# Side-chain substitutions in a helical minibinder for a CdiI immunity protein

The starting design was a 65-residue minibinder that laid two helices against its target, a CdiI immunity protein domain-containing protein from Enterobacterales. All structures and binding changes described here were computed, and none was checked by experiment.

Target sequence: MNKELELDNLIMNYFGRDCGLIDGSDEIRPKIDVYLRQSGKGMQARLLENIRVFLSQGSQLDHAFRTRYGEYFLTELWGTTPEDFLRQVQNAVIR

Starting binder sequence: SLSPEIKDAIAAIVRAQLNILVEEEREVISRRKSGEISAAEAERLRDAISGKRRPLLYILLAARQ

Here is the predicted structure of the unmutated complex.
């Protein structure tokens, strides 16, 4: 059993199969904004830690991200990469 | 109108249920990749999971708006 991450919630529920319910656009930032309105500071802190761990993997980041999330969320279909997506989320939370 | 503390409690309960569905969907995908179930059966099961997820997302969105 994989360890549950707050990042799992963001990706699988806000960017997964039912992402159209979250927001009507095909854009990343509106869906992140919905997540931010729905999350508390504790959840956002856990999300940032999850992102930090992913980003720390260097050359393995892309593979790790695609292995865990590729069946839910293909970043290339959204015009981004795993690294760029994670940094967009990080920037939205911090801002 | 519900207090922020009650809204947080509702969100936590709904999020726990959503996490259960995440694990169920992960298992369906694992079974498809291993060949235990067909792609068609996996899609049927994922559609069923979506049927459970959508009301939970609606509750979460409504409670936090």
């Amino acid at each position: 059993m994989n360890k549950e991450l707050e990042l799992d919630n963001l990706i699988m529920n806000y960017f997964g199969r039912d992402c159209g319910l979250i927001d009507g656009s095909d854009e990343i930032r509106p869906k992140i904004d919905v997540y931010l309105r729905q999350s508390g500071k504790g959840m956002q802190a856990r999300l940032l830690e999850n992102i930090r761990v992913f980003l720390s993997q260097g050359s393995q980041l892309d593979h790790a991200f695609r292995t865990r999330y590729g069946e839910y969320f293909l970043t290339e279909l959204w015009g981004t990469t795993p690294e760029d997506f994670l940094r967009q989320v990080q920037n939205a939370v911090i801002r | 109108s519900l207090s922020p503390e009650i809204k947080d409690a509702i969100a936590a309960i709904v999020r726990a249920q959503l996490n259960i569905l995440v694990e169920e969907e992960r298992e369906v995908i694992s079974r498809r990749k291993s060949g235990e179930i067909s792609a068609a059966e996996a899609e049927r099961l994922r559609d069923a999971i979506s049927g459970k997820r959508r009301p939970l997302l609606y509750i979460l969105l409504a409670a936090r708006q």

The binder's first helix ran from target M43 past M12 to the loop carrying E71 and Y72. Its second helix formed salt bridges with target R17 and D18, covered L21 and I22, and ended beside Q38. Each candidate was made from the working design, the best variant so far, and compared with it.

## Along both helices

Binder substitution A11R was predicted to leave the stability of the complex about the same. Alanine had no steady partner, and the longer arginine only grazed target Q38 from the first helix. It was not kept.

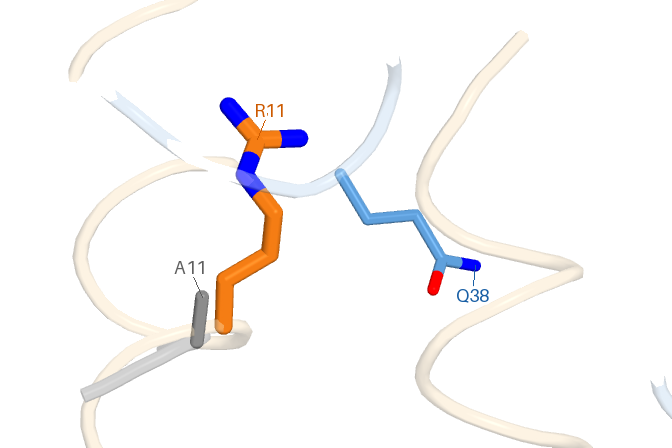
A11R near target Q38, with the old side chain gray, the new one orange and target residues blue. These views use one predicted model apiece and draw its polar contacts as dashes; only those that persist from model to model count as bonds in the text.

Together, L18H, E23Y, R26Y and K33Y were predicted to destabilize the complex greatly. On the first helix, L18 had brushed target N13, E23 had sat near target E4, R26 had paired with target D8, and K33 had rested on target E71. The candidate could not be placed reliably. The new rings may have been hard to accommodate, but no single one could be blamed.

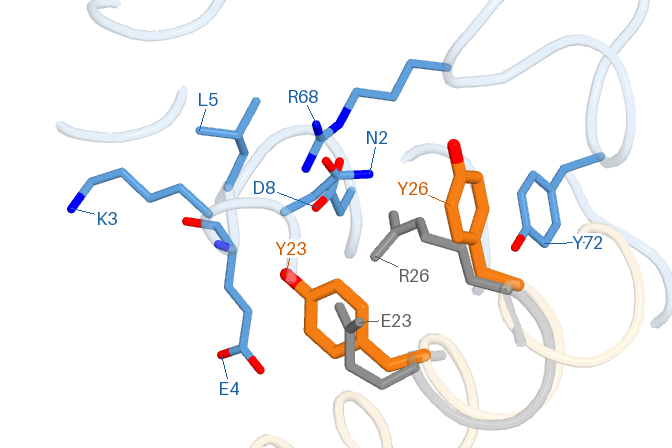
R26Y and E23Y laid onto the earlier design's pose, near target E4, D8, R68 and Y72.

At the binder's C-terminus, Q65L made no appreciable difference to predicted stability. Glutamine had hardly reached target Q38 and leucine found no lasting contact, so little seemed to depend on this position. Q65 stayed.

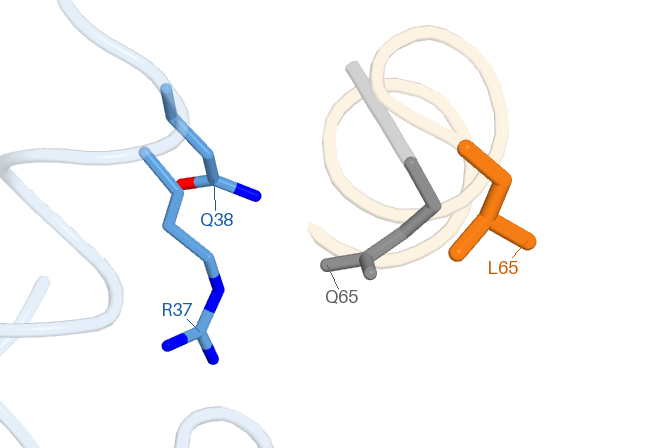
Q65L beside target R37 and Q38.

A candidate combining R15K, K33A, R54V and R64V was predicted to destabilize the complex. K15 traded a salt bridge with target E6 for hydrogen bonds to target S39 and the backbone of Y35 and Q38. A33 lost target E71, V54 lost a salt bridge with target D18, and V64 lost a hydrogen bond to the target Q38 backbone. The losses apparently outweighed the gains, though their shares could not be separated.

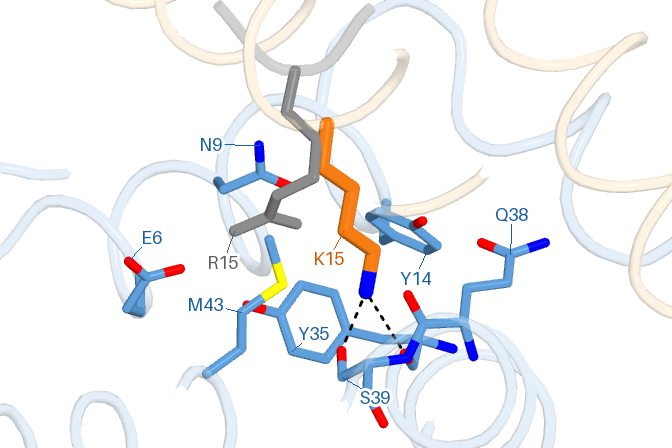
R15K among target E6, Y35, Q38, S39 and M43.

R53V, in the second helix, brought a large predicted destabilization. Arginine had formed a salt bridge with target D18, which a short, uncharged valine cannot do. No dependable binding pose emerged, suggesting that this charge pair helped to position the helix.

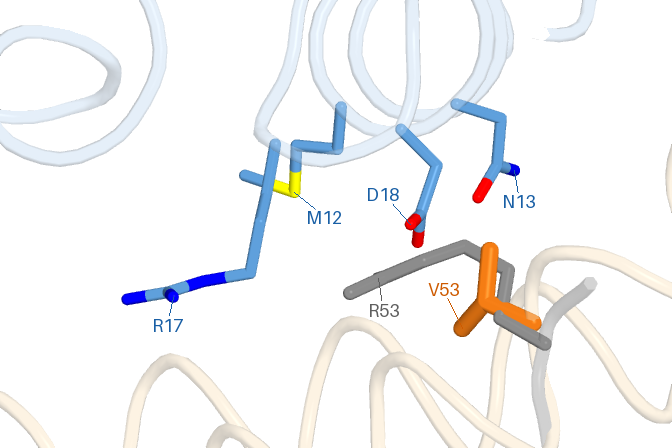
R53V laid onto the earlier design's pose, near target N13, R17 and D18.

R15N, in the first helix, was predicted to stabilize the complex and entered the working design. Asparagine still lay against target M43 but gave up the salt bridge with target E6, while binder R53 gained packing against target N13. The smaller residue may have let the helices settle differently, although its own contacts did not explain the gain.

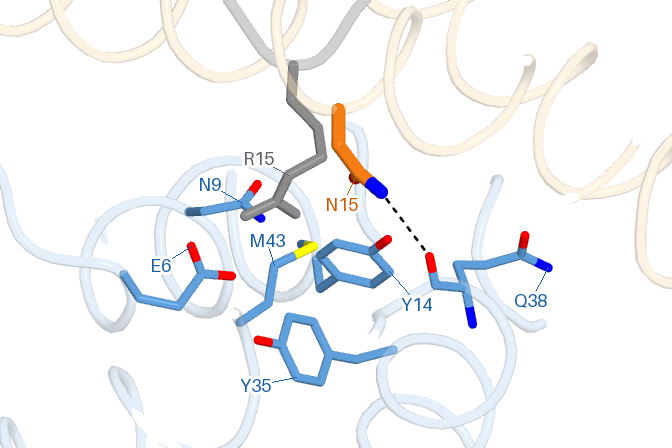
R15N near target E6, Q38 and M43.

## The second helix over target D18 and Q38

With R54Y, the complex was predicted to be destabilized. Arginine had lain across target D18 and L21, pairing its charged tip with the aspartate. Tyrosine retained only the leucine contact, so nonpolar packing alone seemed insufficient.

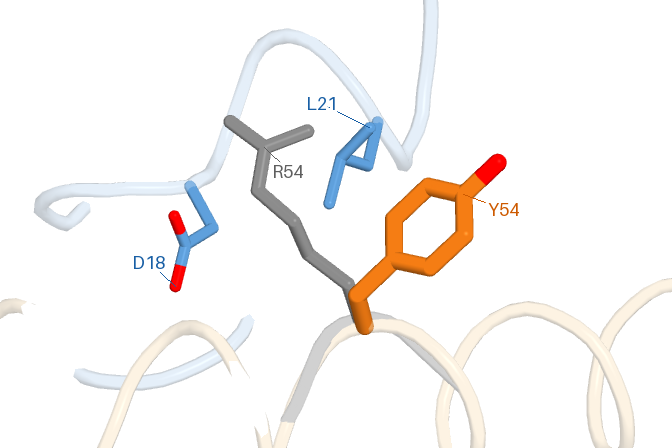
R54Y beside target D18 and L21.

Predicted stability held about level with R64S. Arginine had touched target Q38 and hydrogen-bonded to the backbone of target R37, whereas serine hydrogen-bonded to Q38. One polar contact plausibly made up for the other, and the working design was left alone.

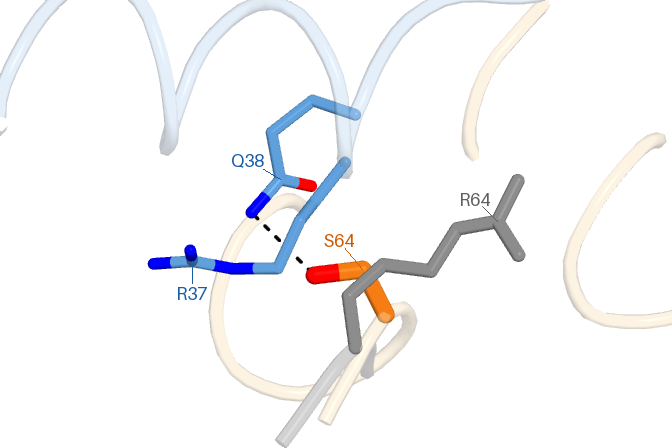
R64S beside target R37 and Q38.

The charge reversal R54D was predicted to destabilize the complex severely. Contact with target L21 survived, but a carboxylate now faced target D18. Turning attraction into repulsion probably explained why this cost more than tyrosine had in the same working design.

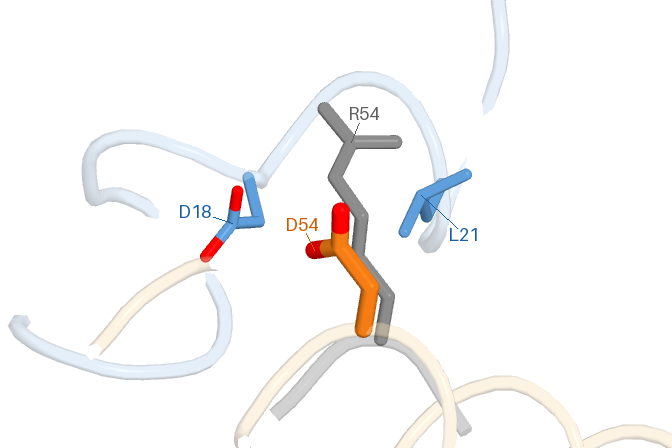
R54D with target D18 and L21.

## The first helix over target M12 and Y72

E25H was predicted to neither stabilize nor destabilize the complex noticeably, and was not adopted. Histidine sat against target M12 and Y72 just as glutamate had, which suggested that filling this space mattered more than carrying a negative charge.

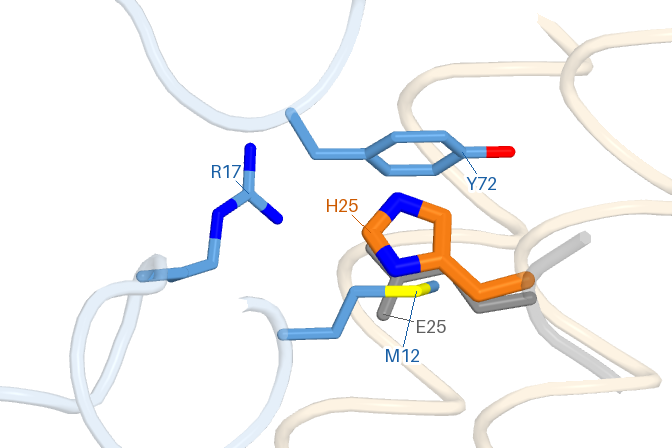
E25H near target M12, R17 and Y72.

For V22N, the prediction was a stabilized complex, and this candidate became the working design. Asparagine preserved valine's packing against target M12 and added a hydrogen bond to target N13. That bond may have supplied the gain, but other things shifted too: binder E23 no longer sat close to the like charge of target D8, and binder N15 and R53 lost some packing.

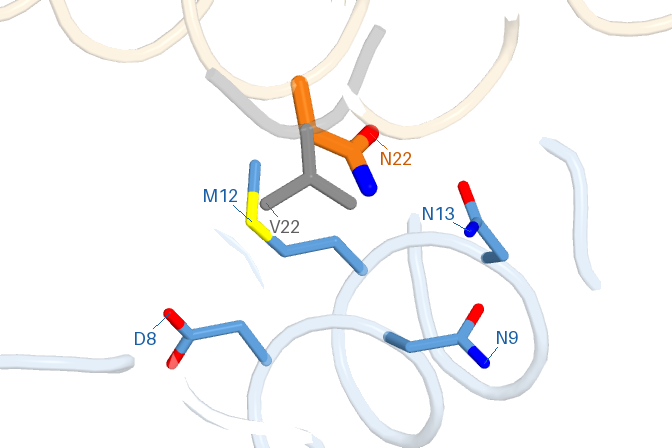
V22N among target D8, N9, M12 and N13.

I29K was predicted to destabilize the complex. Like isoleucine, lysine rested on target E71 and Y72, and it added hydrogen bonds to the backbone of target T67 and R68. The contacts alone did not explain the loss. Possibly a branched hydrocarbon suited the tyrosine ring better than a flexible, charged chain that must shed water to bind.

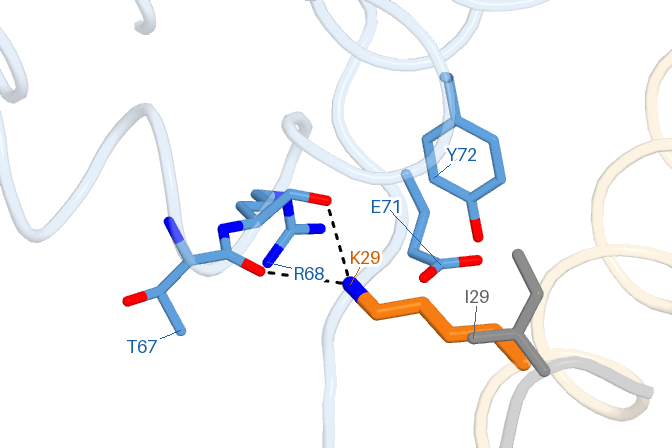
I29K near target T67, R68, E71 and Y72.

## The patch formed by target D18 and L21

Made in the working design that now carried N22, R54Y was predicted to destabilize the complex sharply. This time tyrosine touched both target D18 and L21, as arginine had, but it could not form the salt bridge. That pointed to charge as the missing ingredient, without explaining why the penalty was larger than before.

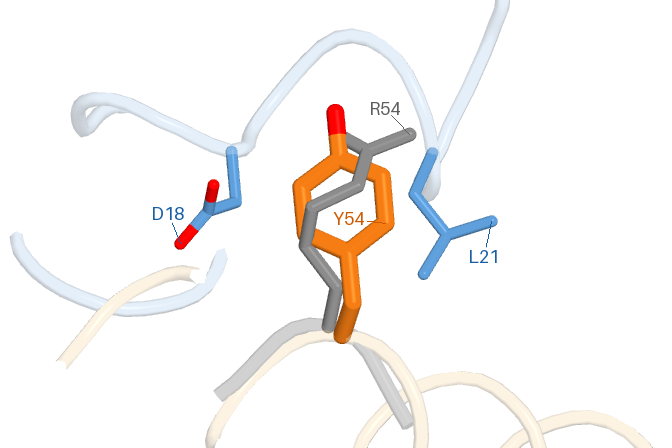
R54Y against target D18 and L21.

R54M gave a predicted destabilization as well. Methionine touched target D18 but lost both the salt bridge and the contact with target L21. It is long and flexible like arginine, so those qualities were apparently not enough without the positive charge.

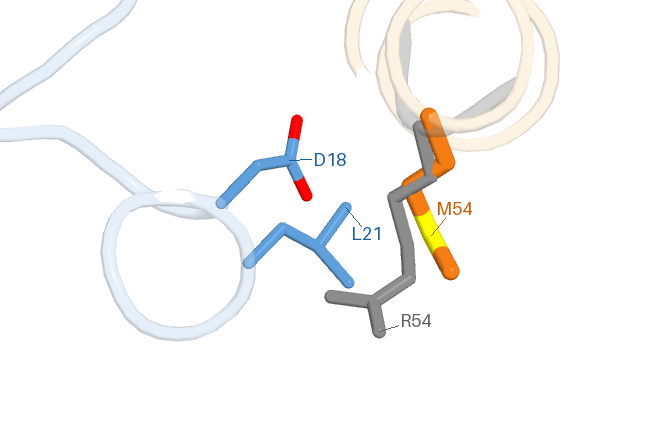
R54M next to target D18 and L21.

## The target's N-terminal region and the interface edges

The combination of A11R, N22V, E23Q and A63L was predicted to stabilize the complex, and all four were carried forward. R11 hydrogen-bonded to target Q38 and Q23 leaned on target E4, where their predecessors had lacked steady contacts. The restored V22 gave up the bond to target N13 and nestled against target D8 and M12, while L63, like alanine, had no partner.

A neutral glutamine may have suited this acidic region better than glutamate, but its effect was not isolated. A11R alone had been neutral and asparagine had earlier outperformed valine at position 22, so the credit belonged to the set.

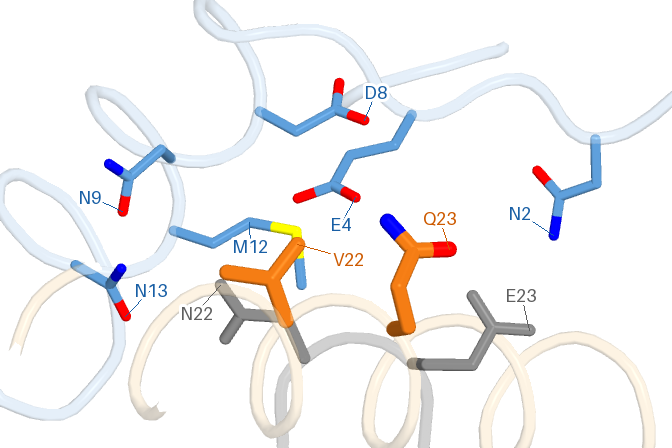
N22V and E23Q near target E4, D8, M12 and N13.

Introducing V22L, Q23H, E43D and Y58E led to a large predicted destabilization. L22 extended valine's contacts to target N9, but H23 scarcely reached target E4. On the second helix, the shorter D43 lost the salt bridge with target R17, and E58 pressed a charged side chain against the nonpolar target L21, which tyrosine had only skimmed. Any of these could have contributed.

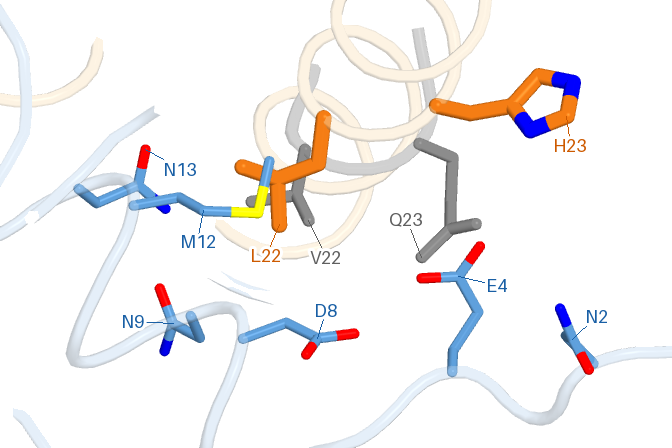
V22L and Q23H near target E4, D8, N9 and M12.

R26W was predicted to destabilize the complex. Arginine had lain on target M12, near the like charge of target R68. Tryptophan spread over target D8, M12, R68, Y69 and Y72, while binder E25 lost its contact with Y72. The bulky ring may have displaced useful packing and suited the acidic D8 less well, despite touching more of the target.

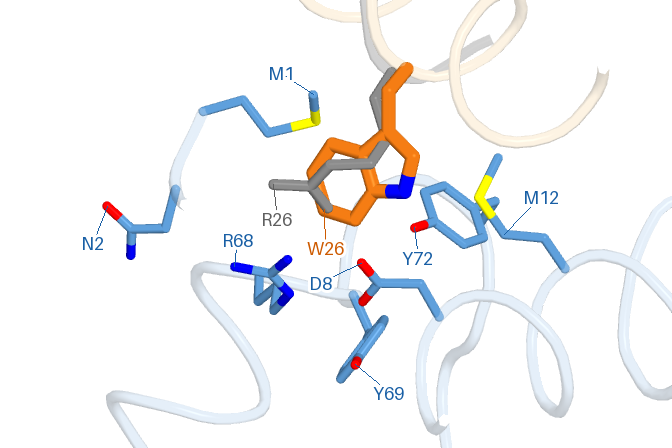
R26W among target D8, M12, R68, Y69 and Y72.

A candidate carrying V22N, E25D, A40E and L61R was predicted to destabilize the complex strongly. N22 regained the hydrogen bond to target N13, and D25 bonded to target Y72 but lost target M12. Position 40 stayed clear of the target, while position 61 moved from target L21 to I22, bringing a charge to a nonpolar patch. Since V22N alone had helped earlier, its companions or the changed background probably accounted for the loss.

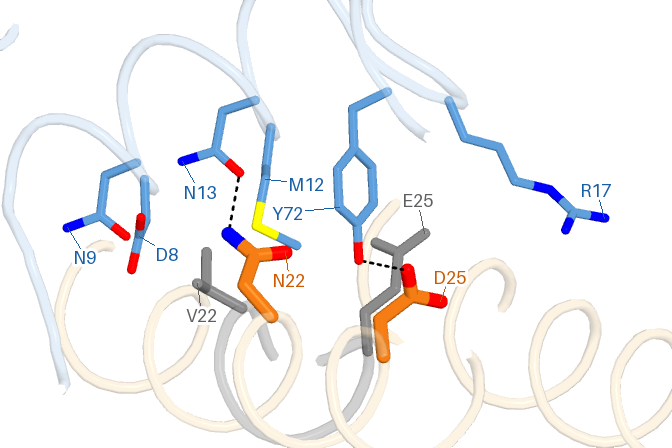
V22N and E25D near target M12, N13 and Y72.

## Beside target R37 and Q38

The substitution R64D was predicted to stabilize the complex and was kept. In the working design, arginine had sat against target R37, positive charge beside positive charge. Aspartate formed a salt bridge with R37 and a hydrogen bond to target Q38. Serine had also bonded to Q38 in an earlier background, without benefit, so the complementary charge was the likelier cause.

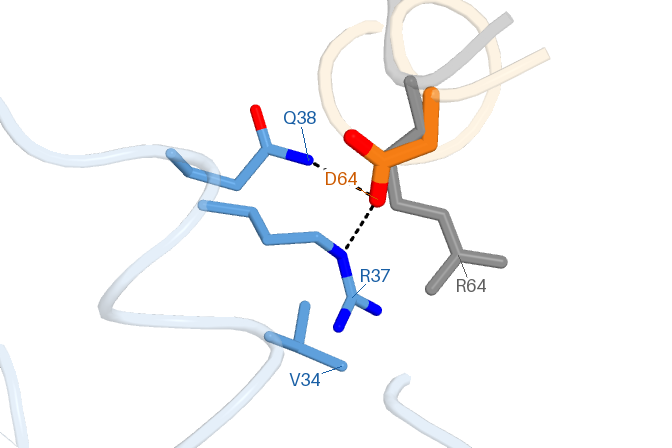
R64D near target V34, R37 and Q38.

## What this target wants from a binder

The best design carried A11R, R15N, E23Q, A63L and R64D. Its complex was predicted to be far more stable than the starting one, and its interface was modelled with confidence.

Final binder sequence: SLSPEIKDAIRAIVNAQLNILVQEEREVISRRKSGEISAAEAERLRDAISGKRRPLLYILLALDQ

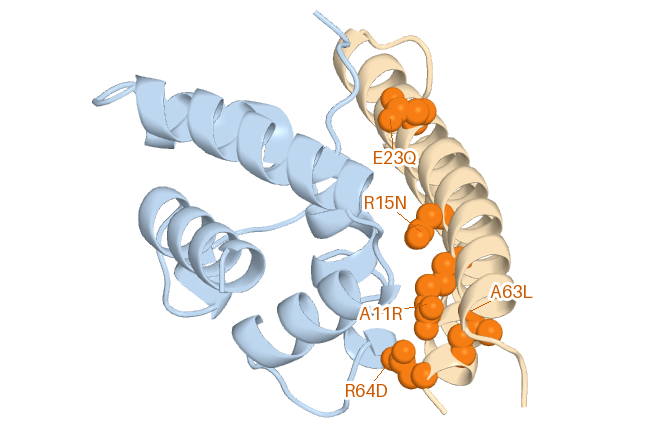
The whole final complex, with the target pale blue, the binder pale orange and side chains that differ from the start as orange spheres.

Along the second helix, the predictions favored matched charges: arginines at binder positions 53 and 54 for target D18, and aspartate at 64 for target R37. The best design also retained E43 and D47 opposite target R17, and L57 on target L21 and I22, though none of these was varied alone.

Along the first helix, they favored asparagine at 15 beside target M43, isoleucine at 29 on target E71 and Y72, and arginine over tryptophan at 26 near target D8. Position 22 accommodated a compact valine or asparagine against target M12, depending on context, and 25 accepted glutamate or histidine. R11 and Q23 were supported only as part of a group.

The predictions argued against removing the positive charge at binder position 53 or 54, reversing it at 54, placing lysine at 29, or loading the first helix with aromatic rings. Extra contacts did not reliably improve predicted stability, so each is best weighed against the charge pairing or packing it replaces.